# Mutating a minibinder against a DUF1018 domain-containing protein

The target is a DUF1018 domain-containing protein from Alphaproteobacteria.

Target sequence: MTLPANKLKVVHEAKRQLGLSDDLYRDILWNVAGVESARDLDDTGFDQVMARFRDLGFVSTARKRYYGDRPGMASAKQVKLIRSLWREYVGGATDDVALDHWIRRTFHVDSLRFVDADMAHRVVGALMQMKRRRSEAKAG

Starting binder: HLSKKEKKELLFDILEEFLLDNVDLIDDDQMDRFIRLMNKLEKADDDEDLENIFEEFKEFMESIMESIKKQ

This is the structural model for those sequences.
Amino acid sequence: MTLPANKLKVVHEAKRQLGLSDDLYRDILWNVAGVESARDLDDTGFDQVMARFRDLGFVSTARKRYYGDRPGMASAKQVKLIRSLWREYVGGATDDVALDHWIRRTFHVDSLRFVDADMAHRVVGALMQMKRRRSEAKAG
Amino acid sequence: HLSKKEKKELLFDILEEFLLDNVDLIDDDQMDRFIRLMNKLEKADDDEDLENIFEEFKEFMESIMESIKKQ
């Protein structure tokens, strides 16, 4: 089986981001997955190659595109969790403006972009407590 | 010993703490499963619901630990 085009794109982006020479890139494919071309990766081989790229410092394009890699700030995963909890709490589609307003009012930062990693924990905790209080309000 | 409300609050605390400790180690599918677990917990009506949620959390935790082991 050949690797799907979307996964092939991710492998090639990792090569580019890490600045791998063709020789080193091919050595990684061969030593990790036993293939000469990324197209020949199966699902297991793809996972193993991507794990190796992460060990070398690869950061997913989706995380990088959304907020970038900003040390000390909320990670892309923390940001995604906050957005998902907010969406579930408000019960549907919402835009970032409403979430940023709530963050600014509650945590005194201008927007989610400026939430640091420690504050991200507190934001998640607040959203969890809001969901917990909503559950309790139905009981009584 | 624990009331239904107390069990529910304990599960909220456990889920929150585990996810915050591991948020950077989970993928998008695992995060979606967490959100569904939280919705189930919010809607839980009885001990059977809470037991099912606890079992689903155990499976979620095991899936995350397997992912960490492969890194």
């Amino acid at each position: 089986m050949t690797l799907p085009a979307n996964k092939l794109k991710v492998v090639h982006e990792a090569k580019r981001q890490l600045g791998l020479s063709d020789d080193l890139y091919r050595d990684i494919l061969w030593n990790v997955a036993g293939v000469e071309s990324a197209r020949d990766l199966d699902d297991t081989g793809f996972d193993q190659v991507m794990a190796r790229f992460r060990d070398l410092g690869f950061v997913s394009t989706a995380r990088k595109r959304y907020y970038g890699d900003r040390p000390g700030m909320a990670s892309a995963k923390q940001v995604k969790l906050i957005r998902s909890l907010w969406r579930e709490y408000v019960g549907g589609a919402t835009d970032d403006v409403a979430l940023d307003h709530w963050i600014r009012r509650t945590f005194h930062v201008d927007s989610l972009r400026f939430v640091d990693a420690d504050m991200a924990h507190r934001v998640v905790g607040a959203l969890m407590q809001m969901k917990r209080r909503r559950s309790e309000a139905k009981a009584g | 010993h624990l009331s239904k409300k107390e069990k529910k609050e304990l599960l909220f605390d456990i889920l929150e703490e585990f996810l915050l400790d591991n948020v950077d180690l989970i993928d998008d599918d695992q995060m979606d499963r967490f959100i569904r677990l939280m919705n189930k917990l919010e809607k839980a009506d009885d001990d059977e619901d809470l037991e099912n949620i606890f079992e689903e959390f155990k499976e979620f935790m095991e899936s995350i630990m397997e992912s960490i082991k492969k890194q």

All structures and effects on binding below are computed predictions, not measurements.

## The binder's second helix and its neighbours

The first trial puts methionine in place of Ile14, histidine in place of Met31 and methionine in place of Ile35. The starting binder cannot be placed reliably on the target, so there are no old contacts to describe. Swapped in together, the mutations boost predicted binding. In the second helix, His31 lies against target Lys80 and Leu81 and hydrogen-bonds to Ser84, while Met35 covers target Ser84, Leu85 and Glu88. Met14 makes no lasting contact, so the other two probably anchor the pose, though neither is tested alone. This becomes the parent sequence, the best so far and the base for further mutations.

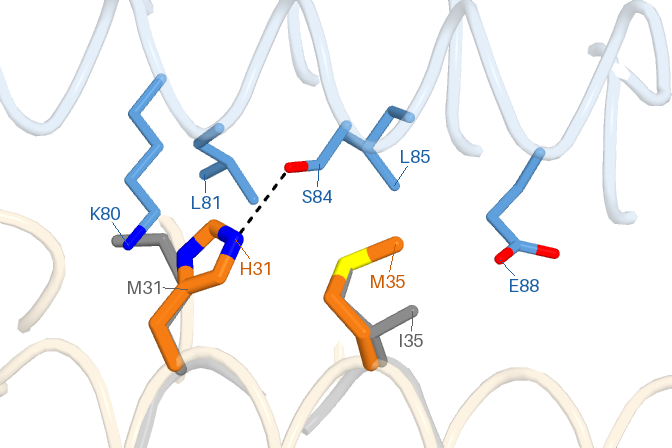
Histidine in place of Met31 and methionine in place of Ile35 near target Lys80, Leu81, Ser84, Leu85 and Glu88, with old side chains gray, new ones orange and target residues blue. Dashes in these pictures mark polar contacts in a single prediction; the text goes by what most predictions agree on, which may be fewer bonds.

Next come asparagine in place of Asp28, arginine in place of Lys69 and glutamate in place of Gln71. Only Asp28 engages the target, through a salt bridge to its Lys80. The set greatly weakens predicted binding and is dropped. No dependable pose remains, plausibly because asparagine keeps aspartate's shape but lacks its charge.

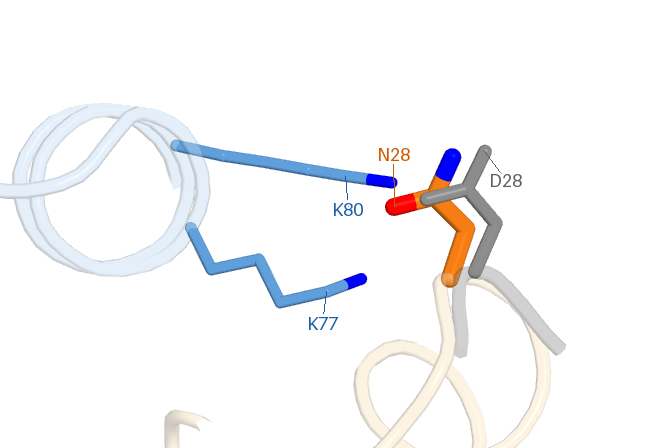
Asparagine in place of Asp28, beside target Lys77 and Lys80.

Trial 3 has aspartate in place of Glu16, arginine in place of Ile26 and histidine in place of Glu42. Glu16 touches target Met128 and pairs with Arg132, the backbone of loop residue Ile26 bonds to target Lys77, and Glu42 forms salt bridges with target Lys131 and Arg134. The computed outcome is a severely destabilized complex with no trustworthy pose. Removing an acid and adding a base probably suits this positive surface poorly.

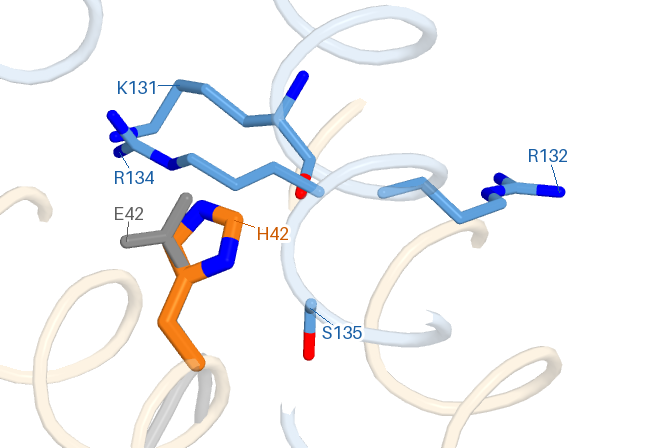
Histidine in place of Glu42, by target Lys131, Arg132, Arg134 and Ser135.

## Polar positions on the first helix

Trial 4 uses tyrosine in place of Lys8, isoleucine in place of Glu9 and glutamine in place of Asp24. Lys8 and Asp24 hydrogen-bond to target Ser135 and Ser75 respectively, and Glu9 sits near target Glu136. Here the mutations sharply lower predicted binding, and the binder's placement becomes uncertain. Lost hydrogen bonds may contribute, but the three effects cannot be separated.

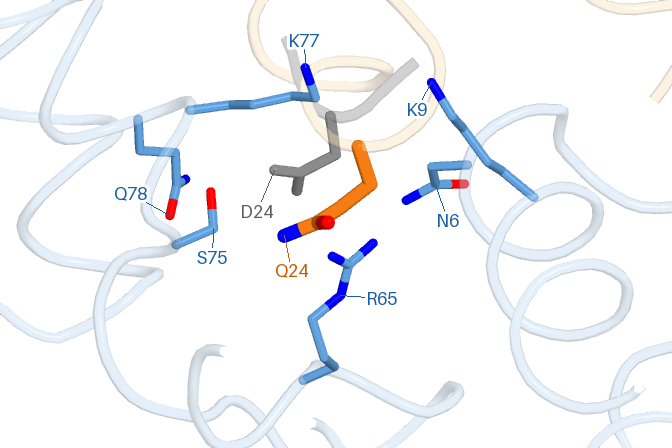
Glutamine in place of Asp24, with target residues including Ser75, Lys77 and Gln78.

Now take arginine in place of Glu9, which faces the like charge of target Glu136, and tyrosine in place of Glu17, which has no regular partner. What the pair does, basically, is boost modelled binding, and both join the parent sequence. The pose moves: Arg9 rests against target Arg132 despite their shared charge, Phe12 reaches target Lys131, and Asp13 and Glu16 lose their bridges to target Arg132. Tyr17 makes no firm contact here. Relief of the repulsion between glutamates is one plausible reason.

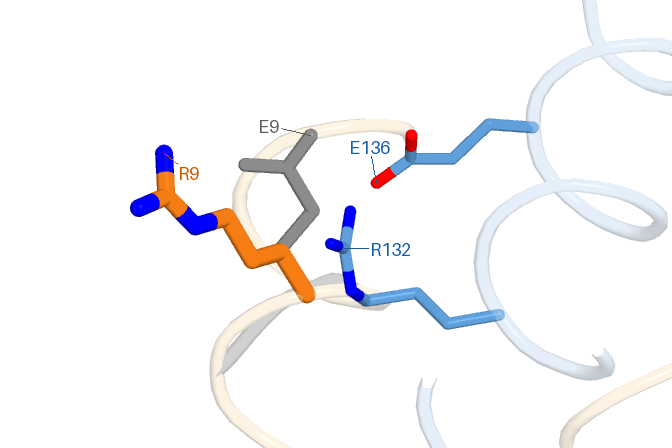
Arginine in place of Glu9, near target Arg132 and Glu136.

## Around target Met128 and Leu81

Trial 6 brings lysine in place of Glu16, leucine in place of Met38 and arginine in place of Asn39. Glu16 and Met38 touch target Met128, and Asn39 hydrogen-bonds to target Glu88. What this does to predicted binding is strengthen it, so all three are kept. Lys16 stays on target Met128, Leu38 spans target Met128 and Lys131, and Arg39 forms a salt bridge with target Glu88. The new ion pair and broader packing may outweigh Glu42's lost bridge to target Arg134.

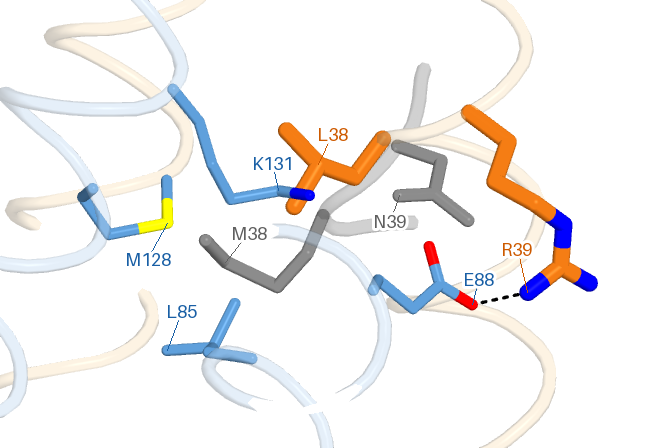
Leucine in place of Met38 and arginine in place of Asn39, with target Leu85, Glu88, Met128 and Lys131.

Trial 7 tests methionine in place of Leu20, histidine in place of Leu38 and methionine in place of Leu41. Leu20 sits on target His121 and Val124, Leu38 on target Met128 and Lys131, and Leu41 just grazes target Ser135. Swapped into the parent sequence, these badly impair predicted binding. Met20 loses target Val124, Met41 finds no partner, and Lys5, Lys8 and Phe12 all shed contacts. His38 keeps leucine's neighbours, but a polar ring probably fits their greasy surfaces less well.

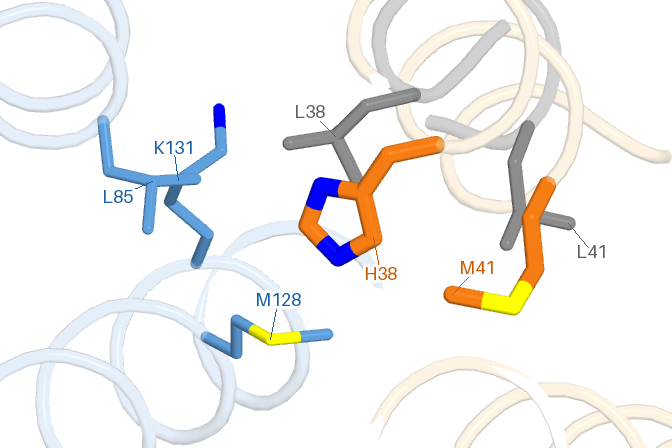
Histidine in place of Leu38 and methionine in place of Leu41, with target Leu85, Met128 and Lys131.

Then come isoleucine in place of Leu19, which contacts target Leu81, and valine in place of Ile26, whose backbone bonds to target Lys77. The pair improves predicted binding and is carried forward. Both contacts persist while the binder resettles: Phe12 gains target Met128, Lys16 hydrogen-bonds to target Gln129, and Lys5 leaves target Glu136. The benefit seems indirect, with small shape changes altering how the first helix sits.

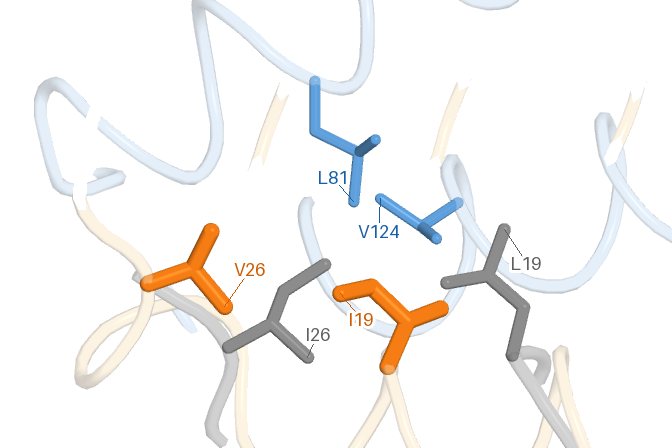
Isoleucine in place of Leu19 and valine in place of Ile26, with target Leu81 and Val124.

## Along the first helix and into the loop

Trial 9 puts histidine in place of Phe12 and leucine in place of Gln30. Phe12 lies across target Met128, Lys131 and Arg132, while Gln30 is off the interface. The predicted outcome is an essentially unchanged complex, so the parent sequence stands. His12 keeps target Met128 and Arg132, suggesting that a smaller flat ring can do most of the job.

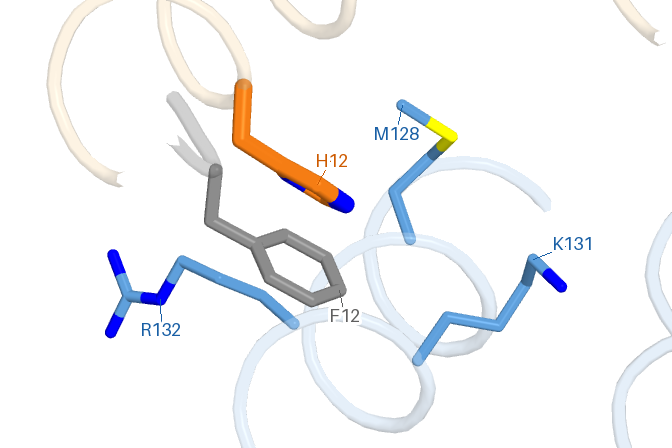
Histidine in place of Phe12, by target Met128, Lys131 and Arg132.

Tyrosine in place of Leu25 and histidine in place of Gln71 alter residues with no sustained target contact. Here the mutations keep computed binding steady and are not retained. Neither new ring engages the target, which probably explains it.

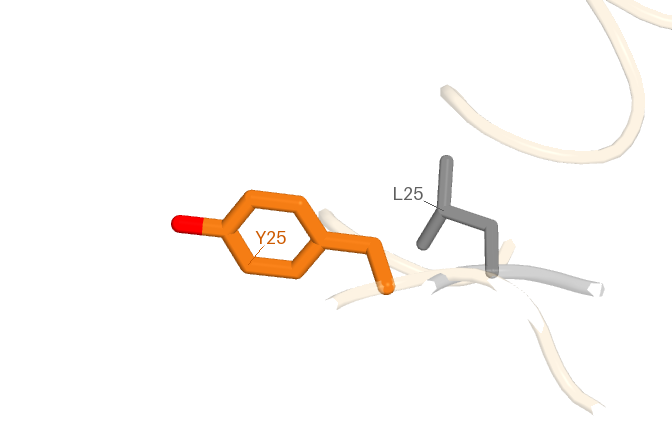
Tyrosine in place of Leu25, with no target residue near enough to draw.

Trial 11 repeats histidine in place of Phe12, on the same target patch, now with valine in place of Ile53, a third-helix residue outside the interface. What this does, basically, is leave predicted binding as it was. As in trial 9, His12 loses target Lys131, Lys8 loses target Ser135, and Glu42 moves against that serine, apparently an even trade.

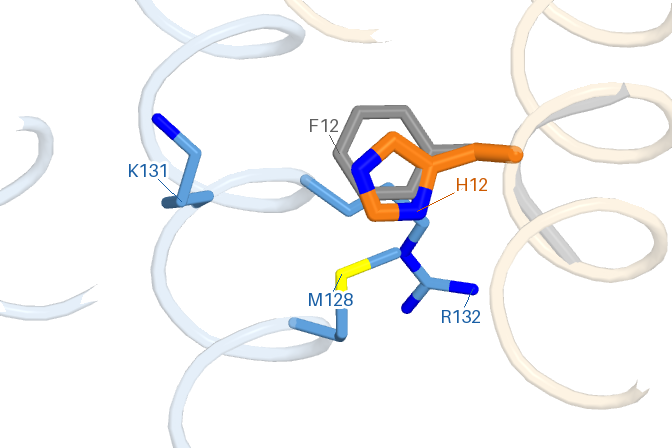
Histidine in place of Phe12, overlaid near target Met128, Lys131 and Arg132.

Next are threonine in place of Val26, backbone-bonded to target Lys77, and isoleucine in place of Met65, which has no target partner. The pair leaves modelled binding about as is. Ile65 stays clear and Thr26 keeps the bond, as one might expect of a contact made by the main chain.

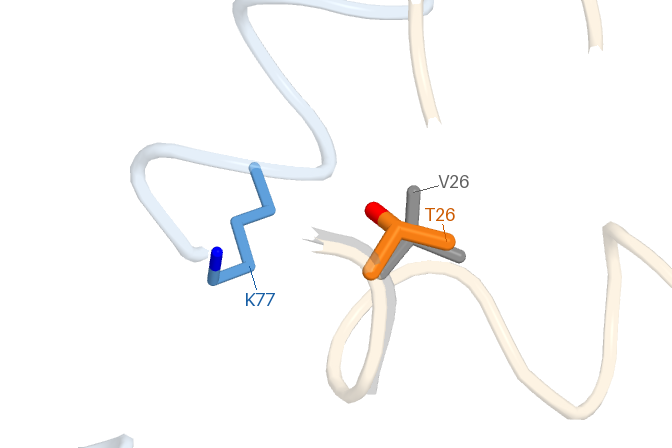
Threonine in place of Val26, beside target Lys77.

Trial 13 tries aspartate in place of Phe12, the ring on target Met128, Lys131 and Arg132, and arginine in place of the uninvolved Phe18. Swapped into the parent sequence, they impair predicted binding. Asp12 forms a salt bridge with target Arg132 but gives up the other two neighbours, while Arg18 bonds to the backbone of target Gly57 in a shifted pose. The new contacts probably fail to repay the lost ring packing, although Arg18 may share the blame.

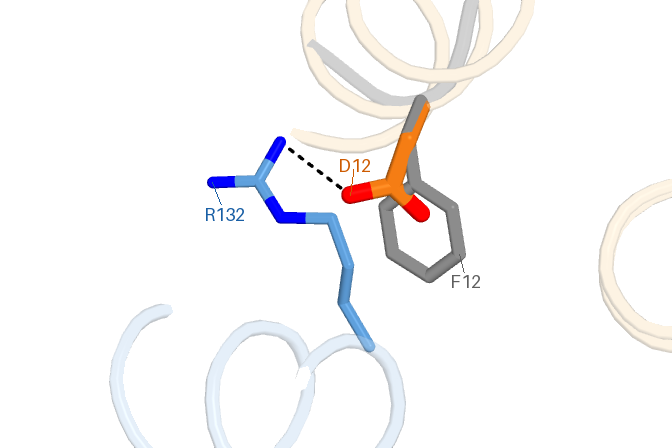
Aspartate in place of Phe12, next to target Arg132.

Trial 14 has glutamine in place of Lys16, which touches target Met128 and bonds to Gln129, and isoleucine in place of Val26, the partner of target Lys77. This has no real effect on predicted binding. Those contacts all survive, glutamine being another long hydrogen-bond donor. Since restoring Ile26 seems to cost little, Ile19 may have mattered more in trial 8.

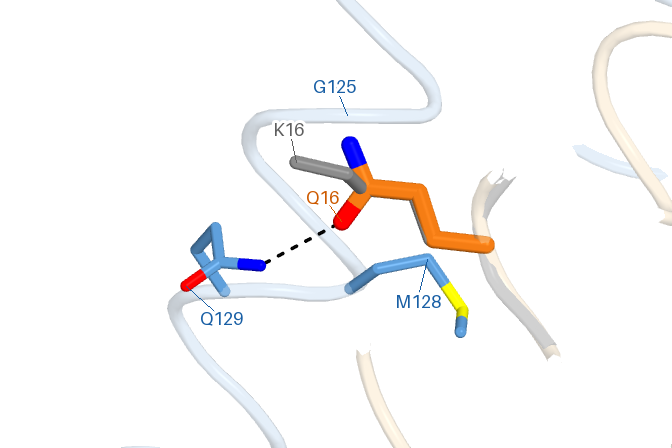
Glutamine in place of Lys16, with target Gly125, Met128 and Gln129.

Trial 15 combines histidine in place of Phe12, leucine in place of Val23 and valine in place of Leu41. Phe12 occupies its usual patch, Val23 nestles among target Lys77, Gln78 and Leu81, and Leu41 has no stable contact. The computed outcome is a complex about as stable as before, so the parent sequence stays. His12 behaves as earlier, Val41 is uninvolved, and Leu23 keeps valine's neighbours, which suggests room for an extra carbon.

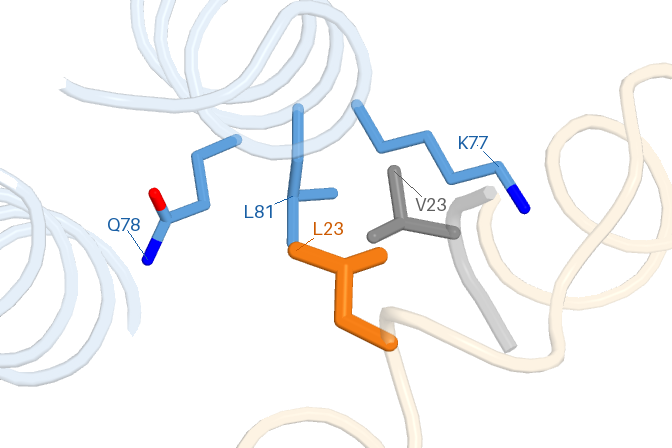
Leucine in place of Val23, among target Lys77, Gln78 and Leu81.

## The middle of the interface and the residues behind it

Trial 16 puts tyrosine in place of His31, which meets target Lys80, Leu81 and Ser84, and leucine in place of Lys58, which is off the interface. Here predicted binding drops steeply. Tyr31 keeps histidine's contacts and even adds a bond to the backbone of target Lys80, but Phe34 loses target Leu81, Phe12 loses target Met128, and Lys16 loses target Gln129. The larger ring may push the binder out of position, though Leu58 is not ruled out.

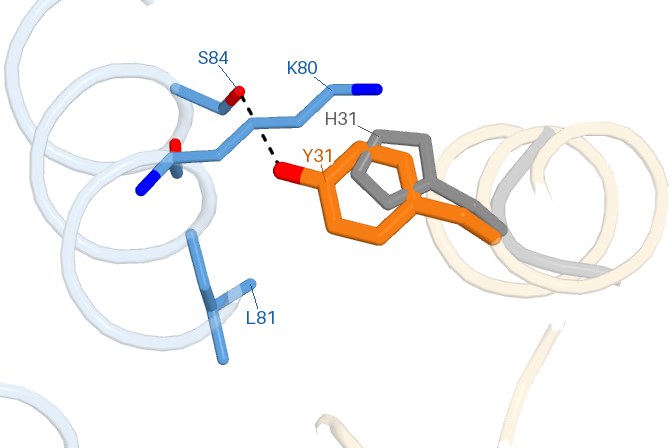
Tyrosine in place of His31, by target Lys80, Leu81 and Ser84.

Now consider methionine in place of Ile19, on target Leu81, and arginine in place of Leu38, on target Met128 and Lys131. What these do, basically, is reduce predicted binding by a wide margin. Met19 keeps its contact, while Arg38 leaves target Lys131 for Leu85 and a salt bridge with Glu88, and the first helix loses hydrogen bonds. As with histidine there, a polar side chain may be costly beside target Met128.

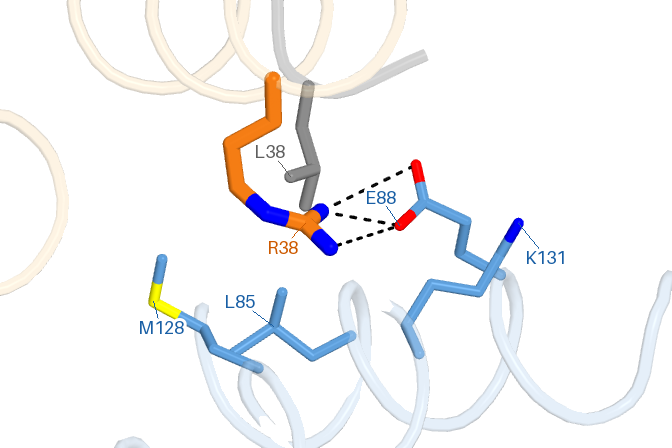
Arginine in place of Leu38, with target Leu85, Glu88, Met128 and Lys131.

Asparagine in place of Phe18 and glutamate in place of Met61 replace hydrophobic residues that lack a steady target partner. What they do to expected binding is leave it much as is. Neither newcomer engages the target either, the likely reason that so big a chemical change passes unnoticed.

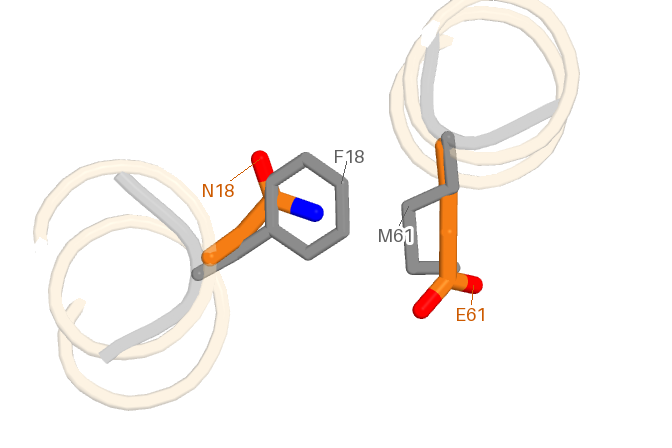
Asparagine in place of Phe18 and glutamate in place of Met61, with no target residue near enough to draw.

Trial 19 uses asparagine in place of Leu20, which covers target His121, Val124 and Gly125, and tyrosine in place of Phe54, which has no firm target contact. Swapped into the parent sequence, they severely impair predicted binding, leaving no reliable pose. A short amide is probably a poor match for that patch, though Tyr54 could also disturb the binder's own fold.

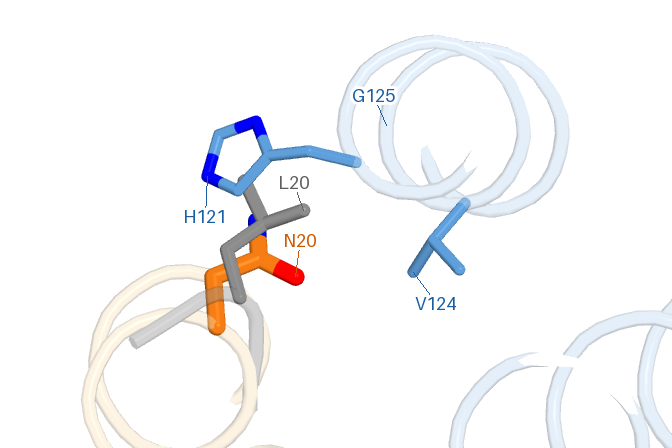
Asparagine in place of Leu20, near target His121, Val124 and Gly125.

## The whole interface

The best design is the parent sequence from trial 8, which accumulates the mutations of trials 1, 5, 6 and 8 and is predicted to bind far better than the start.

Final binder: HLSKKEKKRLLFDMLKYFILDNVDLVDDDQHDRFMRLLRKLEKADDDEDLENIFEEFKEFMESIMESIKKQ

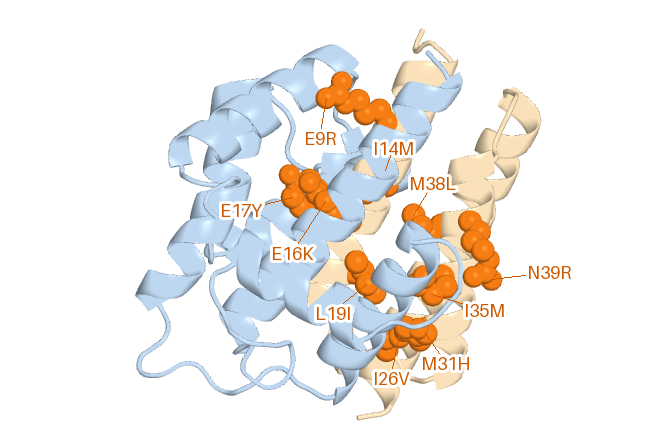
The final complex, with the target pale blue, the binder pale orange and side chains that differ from the start as orange spheres.

The predictions favor two binder helices presenting a hydrophobic strip to target Leu81, Leu85, Val124 and Met128. Phe12, Ile19, Leu20 and Val23 supply one side, and Phe34, Met35 and Leu38 the other. Leucine looks best at 20 and 38, a flat ring at 12, and a compact hydrogen-bonding histidine at 31, facing target Ser84.

Around that strip they favor complementary charges: Asp13, Asp28 and Glu42 against target Arg132, Lys80 and Lys131, and Arg9 and Arg39 against target Glu136 and Glu88, all salt bridges in the final model. There Tyr17 also rests on target Phe58. Binder position 16 accepts lysine or glutamine, and 26, which works through its backbone, accepts valine, isoleucine or threonine.

The predictions disfavor variants with methionine or asparagine at 20, histidine or arginine at 38, tyrosine at 31 or aspartate at 12, and those that lose the acid at 28 or 42. Each of these arrives with other mutations, so individual blame is an inference. The recurring lesson is that an extra salt bridge or hydrogen bond does not help predicted binding when the central packing suffers.